Mutations at the interface between an antibody Fv and a Clostridium DUF1659 protein

The target is a DUF1659 domain-containing protein from Clostridium, or possibly one domain of it: MINVRNYKSSLVLKYLAGADEKGRDVFKTQKLQKLIPEATDEDVFDIALEIKKLLRFEDVRVFRENNTILTKN

The starting binder is an antibody Fv made of heavy-chain (HC) and light-chain (LC) variable domains: VH: EVKLVESGGGLVKPGGSLKLSCAASGFNLGDYIMSWVRQTADKRLEWVASIIVDRLIVYSGSVKGRFTISRDIARNILYLQMSSLRSEDTAMYYCARLEPQDSYFDHWGQGTLVTVSS VL: DVVVTQTPLSLPVSLGDQASISCRSSEVLDESELFSSLEWYLQKPGQSPKLLIYKISNRFPGVPDRFSGSGSGTDFTLKISRVEAEDLGVYYCFDHRILSSKFGGGTKLEIK

Predicted structure:
Amino acid sequence: MINVRNYKSSLVLKYLAGADEKGRDVFKTQKLQKLIPEATDEDVFDIALEIKKLLRFEDVRVFRENNTILTKN
Amino acid sequence: EVKLVESGGGLVKPGGSLKLSCAASGFNLGDYIMSWVRQTADKRLEWVASIIVDRLIVYSGSVKGRFTISRDIARNILYLQMSSLRSEDTAMYYCARLEPQDSYFDHWGQGTLVTVSS
Amino acid sequence: DVVVTQTPLSLPVSLGDQASISCRSSEVLDESELFSSLEWYLQKPGQSPKLLIYKISNRFPGVPDRFSGSGSGTDFTLKISRVEAEDLGVYYCFDHRILSSKFGGGTKLEIK
Repeated sequence: MINVRNYKSSLVLKYLAGADEKGRDVFKTQKLQKLIPEATDEDVFDIALEIKKLLRFEDVRVFRENNTILTKN
Repeated sequence: EVKLVESGGGLVKPGGSLKLSCAASGFNLGDYIMSWVRQTADKRLEWVASIIVDRLIVYSGSVKGRFTISRDIARNILYLQMSSLRSEDTAMYYCARLEPQDSYFDHWGQGTLVTVSS
Repeated sequence: DVVVTQTPLSLPVSLGDQASISCRSSEVLDESELFSSLEWYLQKPGQSPKLLIYKISNRFPGVPDRFSGSGSGTDFTLKISRVEAEDLGVYYCFDHRILSSKFGGGTKLEIK
């Protein structure tokens, strides 16, 4: 059986920063690095919602980036 | 008008405890990142702790495990509970407000002096 | 932990001189990191520190344009093109990161 373990984790917020010269939406990305790798997606999302309120960005999308190690029993 | 007023400093023996308060007016604490920054007699500045949101609190390595930052949003007061105090914790303690989008301290209090001495 | 080295520790000047202060960080500043900034503060005697520059090069409103910040990666500089008496005091850089924030040791700008 292959096991997957996070060893690095980051919260990534992508938010609307304006429009380009063709009127297409431009998004910016900001990261909160060095999350506890074992933190649940629910905990990370709850933190992301609190940060979204604090920052007051519009159209915020929440992502999680993980680096994982694969091992075999 | 934004104001930050620290209180609760004083003389305390090593190993003792002290709770600092920072009364905020002119804004809601929940809309900003709040921090404690201290300045030793040699004028060095040291970041102590920040509360970004209640679920995301960070401490400098020099105080982690001994100090607790907290806030009462309803009363608009920031706290720093200090325990296991050491002589190197002697400093002027400032409450500082950080603007969250651009990440800078835009307001500081006048400080409260903590002296840890036998 | 991030280590921040600020030089010089003392900077004697005559009024009207140019002044330059260096701040070096042991880790590359990632501008995509939330709540991070490279900042410069001035503290005058008996006062709290006041913001001059944030995000490396942005002047805070009301800061004279004789102040400029520059740099990238690990090396940052504050410049004062013509020092005035009101500019005297102690300057601090601040490597502001959510998990590890450090002030430089300070630079005292003083009259020769």

Numbering is sequential along each chain and follows no antibody scheme. Binder residues carry the prefix HC or LC, and all others belong to the target. The structures and binding outcomes described here come from a structure prediction model, not from experiment.

The helical part of the site offers acidic Asp43, Asp46 and Glu50 alongside nonpolar Ile47, Ile51, Leu54 and Leu55. Strands contribute Leu13 and the stretch from Thr29 to Gln33, while loops add Lys34, Leu35, Arg56 and Phe57. At the start, the binder's CDR-H2 faces the acidic residues, CDR-H1 and CDR-H3 meet Leu54, CDR-L1 spans strand and helix, and CDR-L3 rests against Leu32 and Lys34. Each step mutates the template, meaning the best design so far.

Step 1. The pair LC Ser32Asp + LC Phe35Tyr, in CDR-L1, is predicted to bind far more weakly than the template and is discarded. LC Asp32 preserves the main-chain hydrogen bond with Lys31, but LC Tyr35 packs only against Leu55, whereas phenylalanine also reaches Ile51 and Leu54. LC Leu34 loses its packing with Leu13 and Lys31, and HC Arg55 its salt bridge to Asp43. A hydroxyl may be poorly accommodated on this nonpolar patch, although the new charge could share the blame.

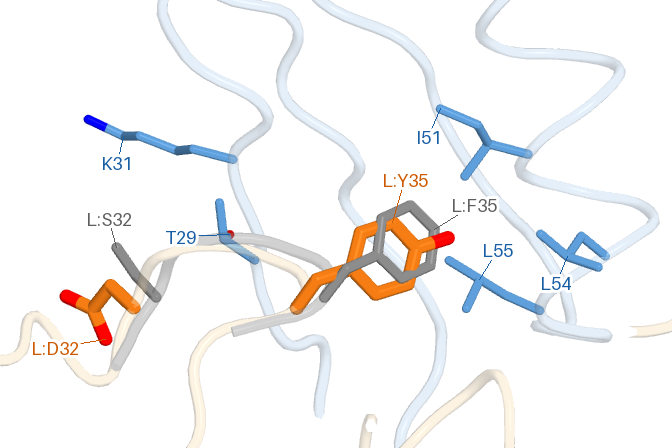
LC Ser32Asp + LC Phe35Tyr near Thr29, Lys31, Ile51, Leu54 and Leu55, with old side chains in gray, new ones in orange and target residues in blue. Each close-up shows one of several predicted models, with close polar atoms joined by dashes; the discussion ignores those that don't recur across predictions.

Step 2. HC Gln101Glu, in CDR-H3, leaves predicted binding about the same. Glutamine hydrogen-bonds to the Leu55 backbone and lies against Phe57, while glutamate, lacking the amide donor, only grazes Leu55. New contacts elsewhere, including HC Val53 with Leu54 and HC Pro100 with Leu55, may offset the loss. The template keeps its glutamine.

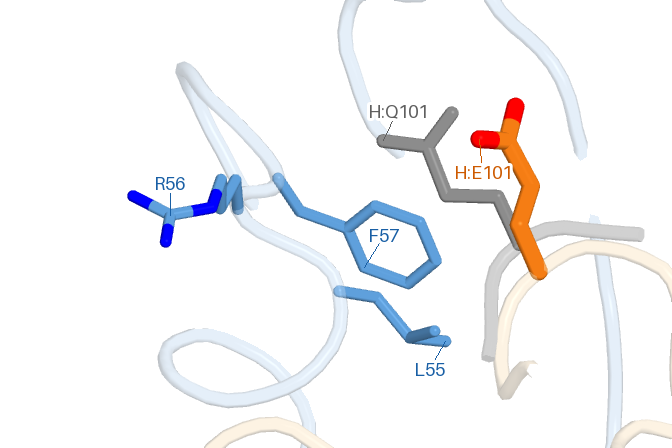
HC Gln101Glu beside Leu55, Arg56 and Phe57.

Step 3. With HC Leu29Ile + LC Ile98Leu, the Fv is expected to be neither a stronger nor a weaker binder, and the template stands. HC position 29 has no lasting contact with the target in either form, and both isomers at LC position 98 rest on Leu32. These exchanges preserve size and hydrophobicity, which probably accounts for their tolerance.

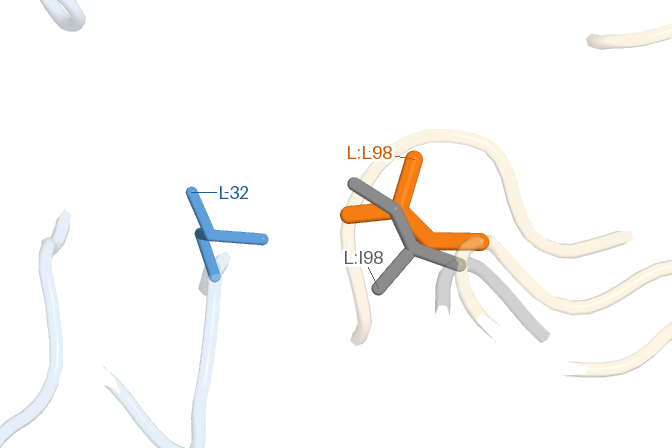
LC Ile98Leu beside Leu32.

Step 4. LC Ser32Asn is predicted to bind about as tightly as the template and is not adopted. The hydrogen bond with Lys31 joins the two backbones, so it plausibly depends little on the side chain. HC Arg55 loses its salt bridge to Asp43 at no evident cost.

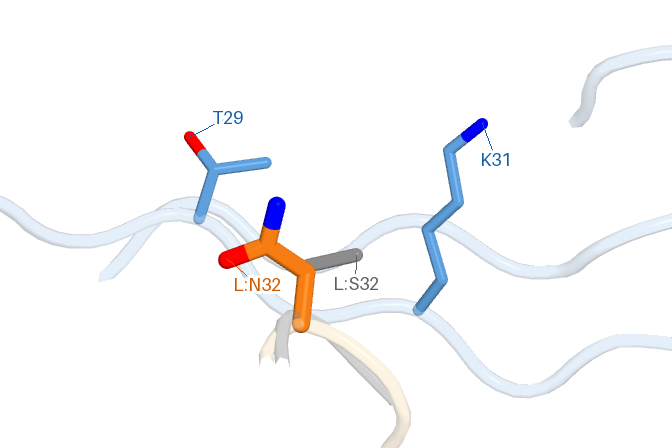
LC Ser32Asn with Thr29 and Lys31.

Step 5. HC Gly30Ser, in CDR-H1, makes no appreciable difference to predicted binding. Glycine and serine alike only brush Leu54, and the added hydroxyl finds no steady partner on the target. The template is unchanged.

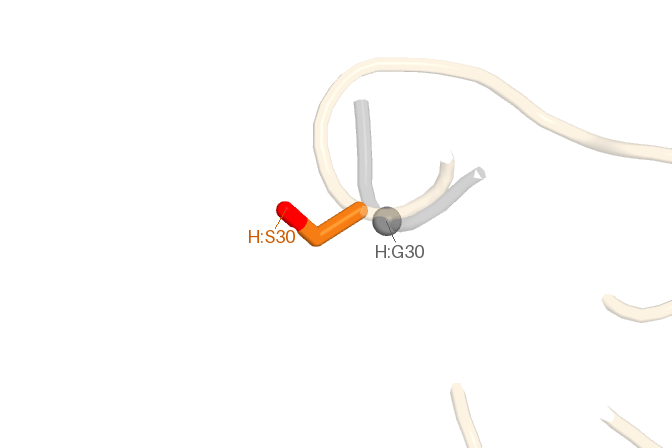
HC Gly30Ser, with no target residue near enough to be drawn.

Step 6. The CDR-H2 variant HC Ile52Met is expected to be a weaker binder and is set aside. Both side chains make only marginal contact with Leu54, so the contacts do not explain the result. Conceivably the branched isoleucine supports the loop better than flexible methionine does.

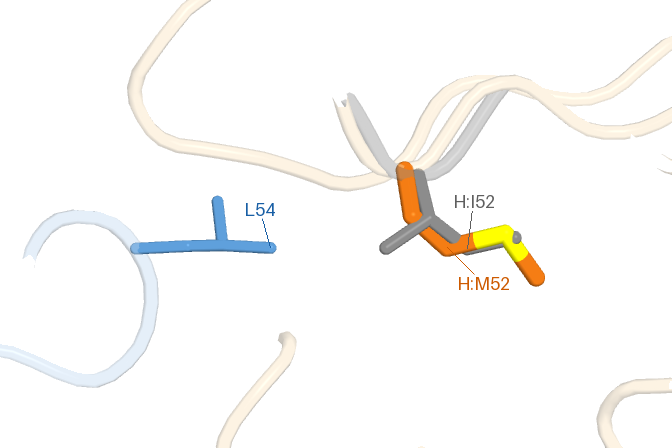
HC Ile52Met near Leu54.

Step 7. For HC Asp54Leu, in the same loop, predicted binding is essentially unchanged. Aspartate scarcely reaches Glu50, whereas the variant hydrogen-bonds to it through the backbones of HC Leu54 and HC Arg55, and HC Val53 gains packing with Ile51 and Leu54. These gains may be cancelled as HC Arg55 parts from Asp43 and LC Leu34 from Leu13. The mutation is not kept.

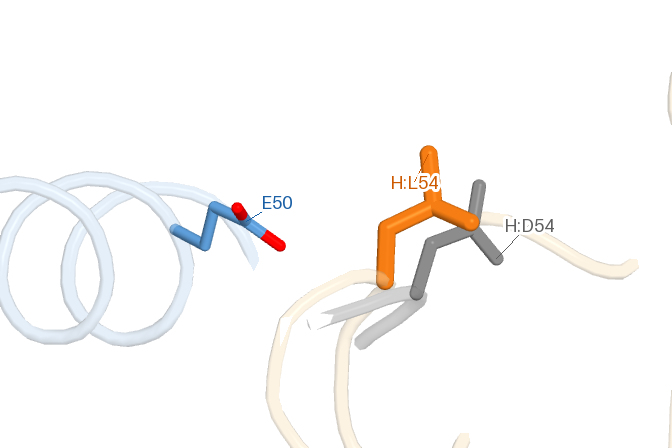
HC Asp54Leu beside Glu50.

Step 8. LC Glu33Arg + LC Leu34Ile is predicted to bind far more weakly and is rejected. In the template, LC Glu33 lies against Gln33, while LC Leu34 nestles among Leu13, Gln30, Lys31 and Leu32 and pairs its backbone with that of Lys31. The variant cannot be placed reliably on the target, so its contacts are unknown. Branching next to the backbone might spoil the leucine's fit, or arginine might be unwelcome near Lys31 and Lys34, but the effects cannot be separated.

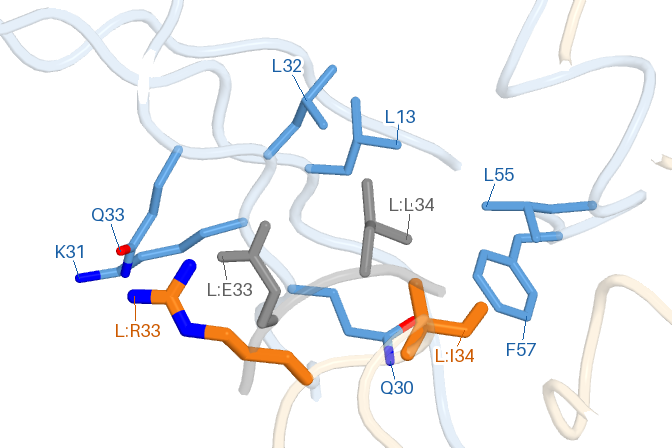
LC Glu33Arg + LC Leu34Ile superimposed on the template's pose, with Leu13, Gln30 to Gln33, Leu55 and Phe57.

Step 9. Combining HC Ile33Ala + LC Asp30Gly gives what is expected to be a weaker binder. Alanine gives up the isoleucine's packing against Leu54, and glycine gives up the aspartate's hydrogen bond to Gln33. LC Leu34 also trades packing with Leu13 and Lys31 for Ile51. Either truncation could be responsible, and neither is carried forward.

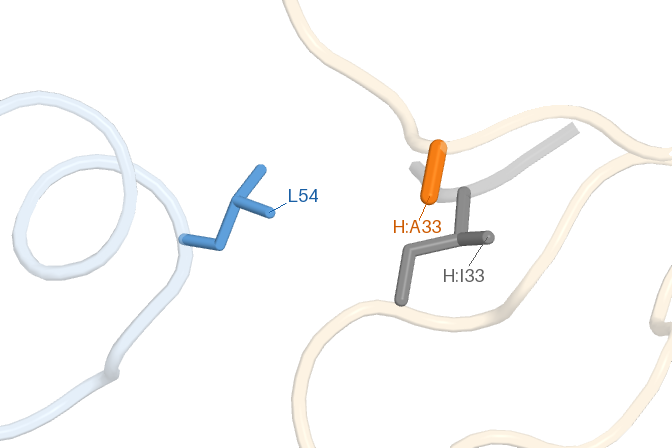
HC Ile33Ala near Leu54.

Step 10. LC Glu33Asp + LC Ile98Tyr is predicted to bind more tightly and becomes the template. The shorter LC Asp33 stays against Gln33 and now hydrogen-bonds to it. In CDR-L3, LC Tyr98 retains the contact with Leu32, extends to Gln33 and hydrogen-bonds to the backbone of Gln33 and Lys34. Both mutations add polar contacts without giving up their packing, so either may help. Among other shifts, the HC Asp54 backbone bonds to Glu50, with the two negative side chains now close together.

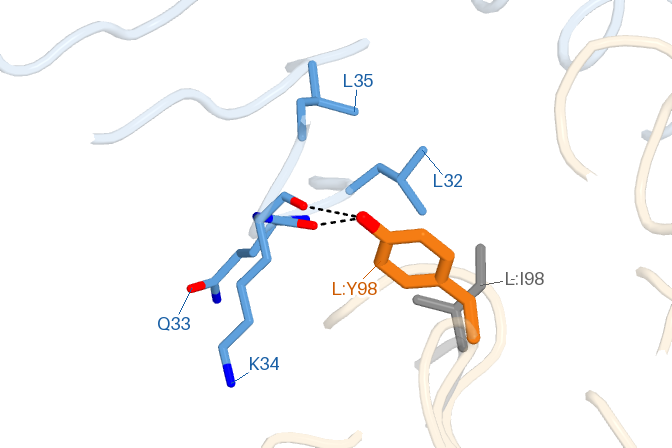
LC Ile98Tyr with Leu32, Gln33, Lys34 and Leu35.

Step 11. The CDR-H1 pair HC Asp31Trp + HC Tyr32Phe is expected to bind about as well as the new template, which is retained. There, HC Asp31 forms a salt bridge with Arg56, whereas tryptophan merely skims Leu54, as does either ring at HC position 32. The extra nonpolar bulk finds little to cover, and the salt bridge appears dispensable.

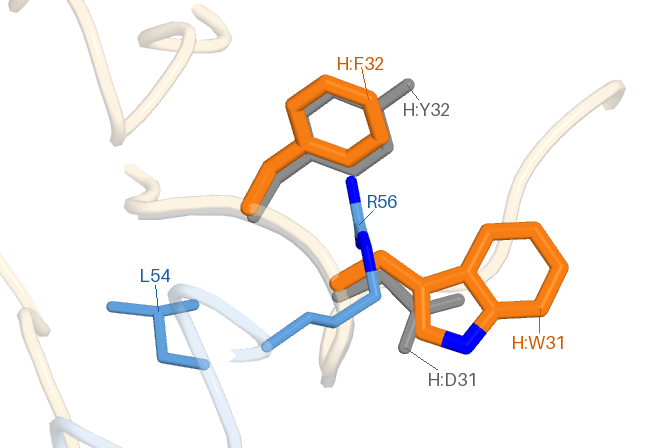
HC Asp31Trp + HC Tyr32Phe near Leu54 and Arg56.

Step 12. With HC Asp31Lys + HC Arg55Ser, the Fv is predicted to bind more weakly, and both mutations are dropped. HC Lys31 loses the bridge to Arg56 and only grazes Lys53 and Leu54, although HC Glu99 and HC Gln101 engage Arg56 instead. HC Arg55 lies along Asp46, Ile47 and Glu50 and forms salt bridges with those acids, whereas serine offers just a hydrogen bond to Glu50. Since step 11 tolerates the loss of HC Asp31, removing the arginine is the likelier cause, but a lysine near Arg56 may also be unfavorable.

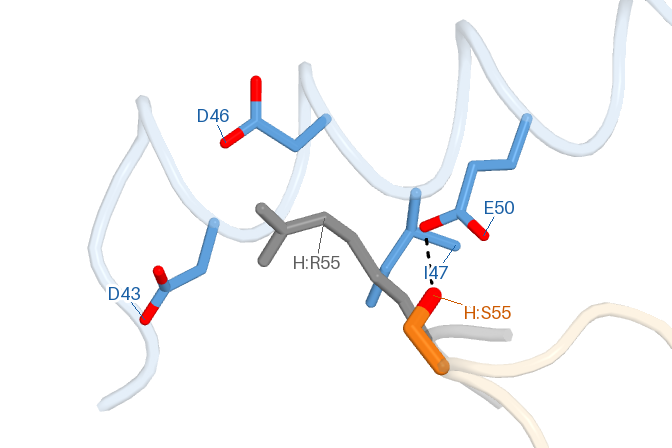
HC Arg55Ser with Asp43, Asp46, Ile47 and Glu50.

Step 13. HC Asp54Glu + LC Ser32Asn is expected to be a stronger binder and is carried forward. HC Glu54 keeps the backbone hydrogen bond to Glu50 without the close approach of like charges, perhaps because its longer side chain can turn away. LC Asn32 bonds through its backbone to Gln30, which serine hardly touches in the preceding template. LC Leu34 gains Phe57, while HC Asp31 loses Arg56. Asparagine alone is neutral in step 4, but on a different template, so neither mutation can claim the gain.

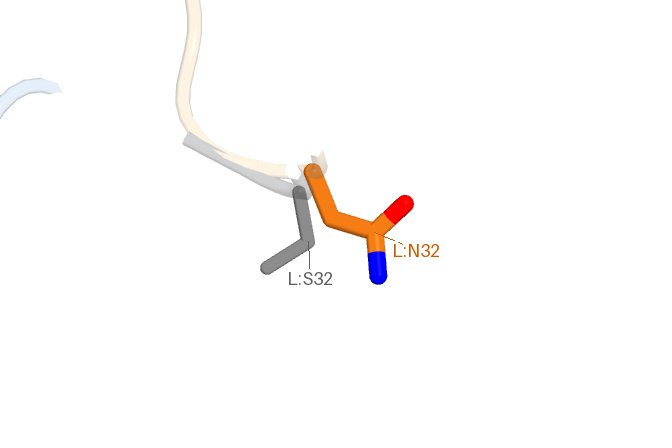
LC Ser32Asn, with no target residue within drawing distance.

Step 14. HC Ile52Tyr + LC Phe35Met is expected to be a far weaker binder, leaving the template in place. No trustworthy arrangement of the complex emerges for this variant. In the template, LC Phe35 sits against Leu32, Ile51, Leu54 and Leu55, a surface that methionine may cover less well than a flat ring. HC Ile52 hardly meets Leu54, yet step 6 shows that it is sensitive to replacement, so both mutations may contribute.

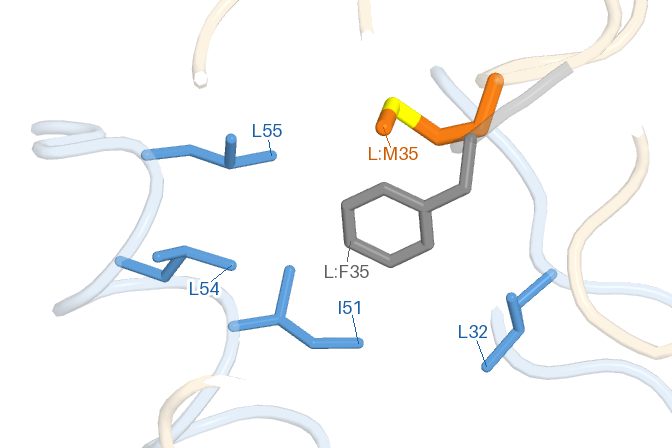
LC Phe35Met superimposed on the template's pose, with Leu32, Ile51, Leu54 and Leu55.

Step 15. The CDR-L3 variant LC Leu99Pro is predicted to bind more tightly and becomes the template. Proline rests against Lys34, as leucine does. HC Arg55 regains its salt bridge to Asp43 and LC Leu34 reaches Ile51, while LC Tyr98 loses its packing with Gln33 and its hydrogen bonds to the target backbone. This mixed exchange offers no clear explanation, though proline may restrain the loop in a useful shape.

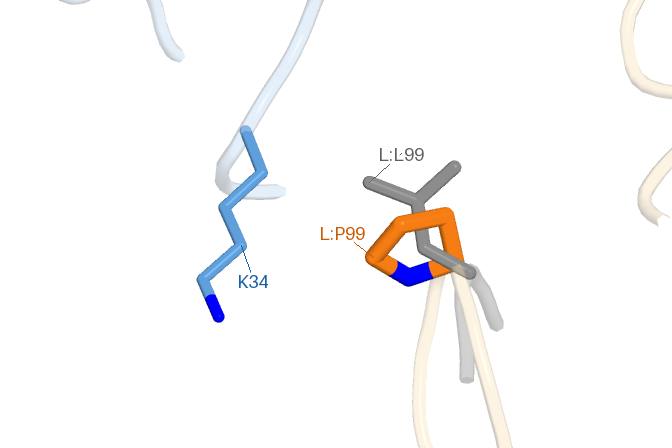
LC Leu99Pro beside Lys34.

The best design overall carries HC Asp54Glu + LC Ser32Asn + LC Glu33Asp + LC Ile98Tyr + LC Leu99Pro. It is predicted to bind far more tightly than the starting Fv, and its interface is modelled with confidence.

Its sequence is: VH: EVKLVESGGGLVKPGGSLKLSCAASGFNLGDYIMSWVRQTADKRLEWVASIIVERLIVYSGSVKGRFTISRDIARNILYLQMSSLRSEDTAMYYCARLEPQDSYFDHWGQGTLVTVSS VL: DVVVTQTPLSLPVSLGDQASISCRSSEVLDENDLFSSLEWYLQKPGQSPKLLIYKISNRFPGVPDRFSGSGSGTDFTLKISRVEAEDLGVYYCFDHRYPSSKFGGGTKLEIK

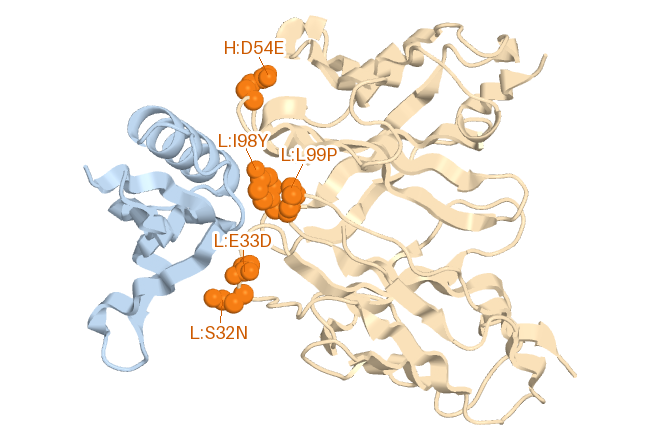
The whole final complex, with the target in pale blue, the binder in pale orange and side chains that differ from the start as orange spheres.

Against this target, the predictions favor a nonpolar center in CDR-L1. Leucine at LC position 34 lies along Gln30 to Leu32, pairs with the Lys31 backbone and reaches Ile51 and Phe57, while phenylalanine at LC position 35 covers Leu32, Ile51, Leu54 and Leu55. HC Ile33, HC Val53 and HC Pro100 complete the packing around Leu54. The acidic helix face appears to suit a long, positive side chain, HC Arg55, which pairs with Asp43, Asp46 and Glu50.

Around this center, the predictions favor a short hydrogen-bonding acid at LC position 33 together with tyrosine at LC position 98, and HC Glu54 together with LC Asn32. Proline at LC position 99 is the only gain isolated to one mutation, and methionine at HC position 52 the only such loss. On the less certain evidence of paired mutations, the predictions also disfavor replacing LC Leu34 or LC Phe35, placing arginine at LC position 33, and shortening HC Ile33, HC Arg55 or LC Asp30.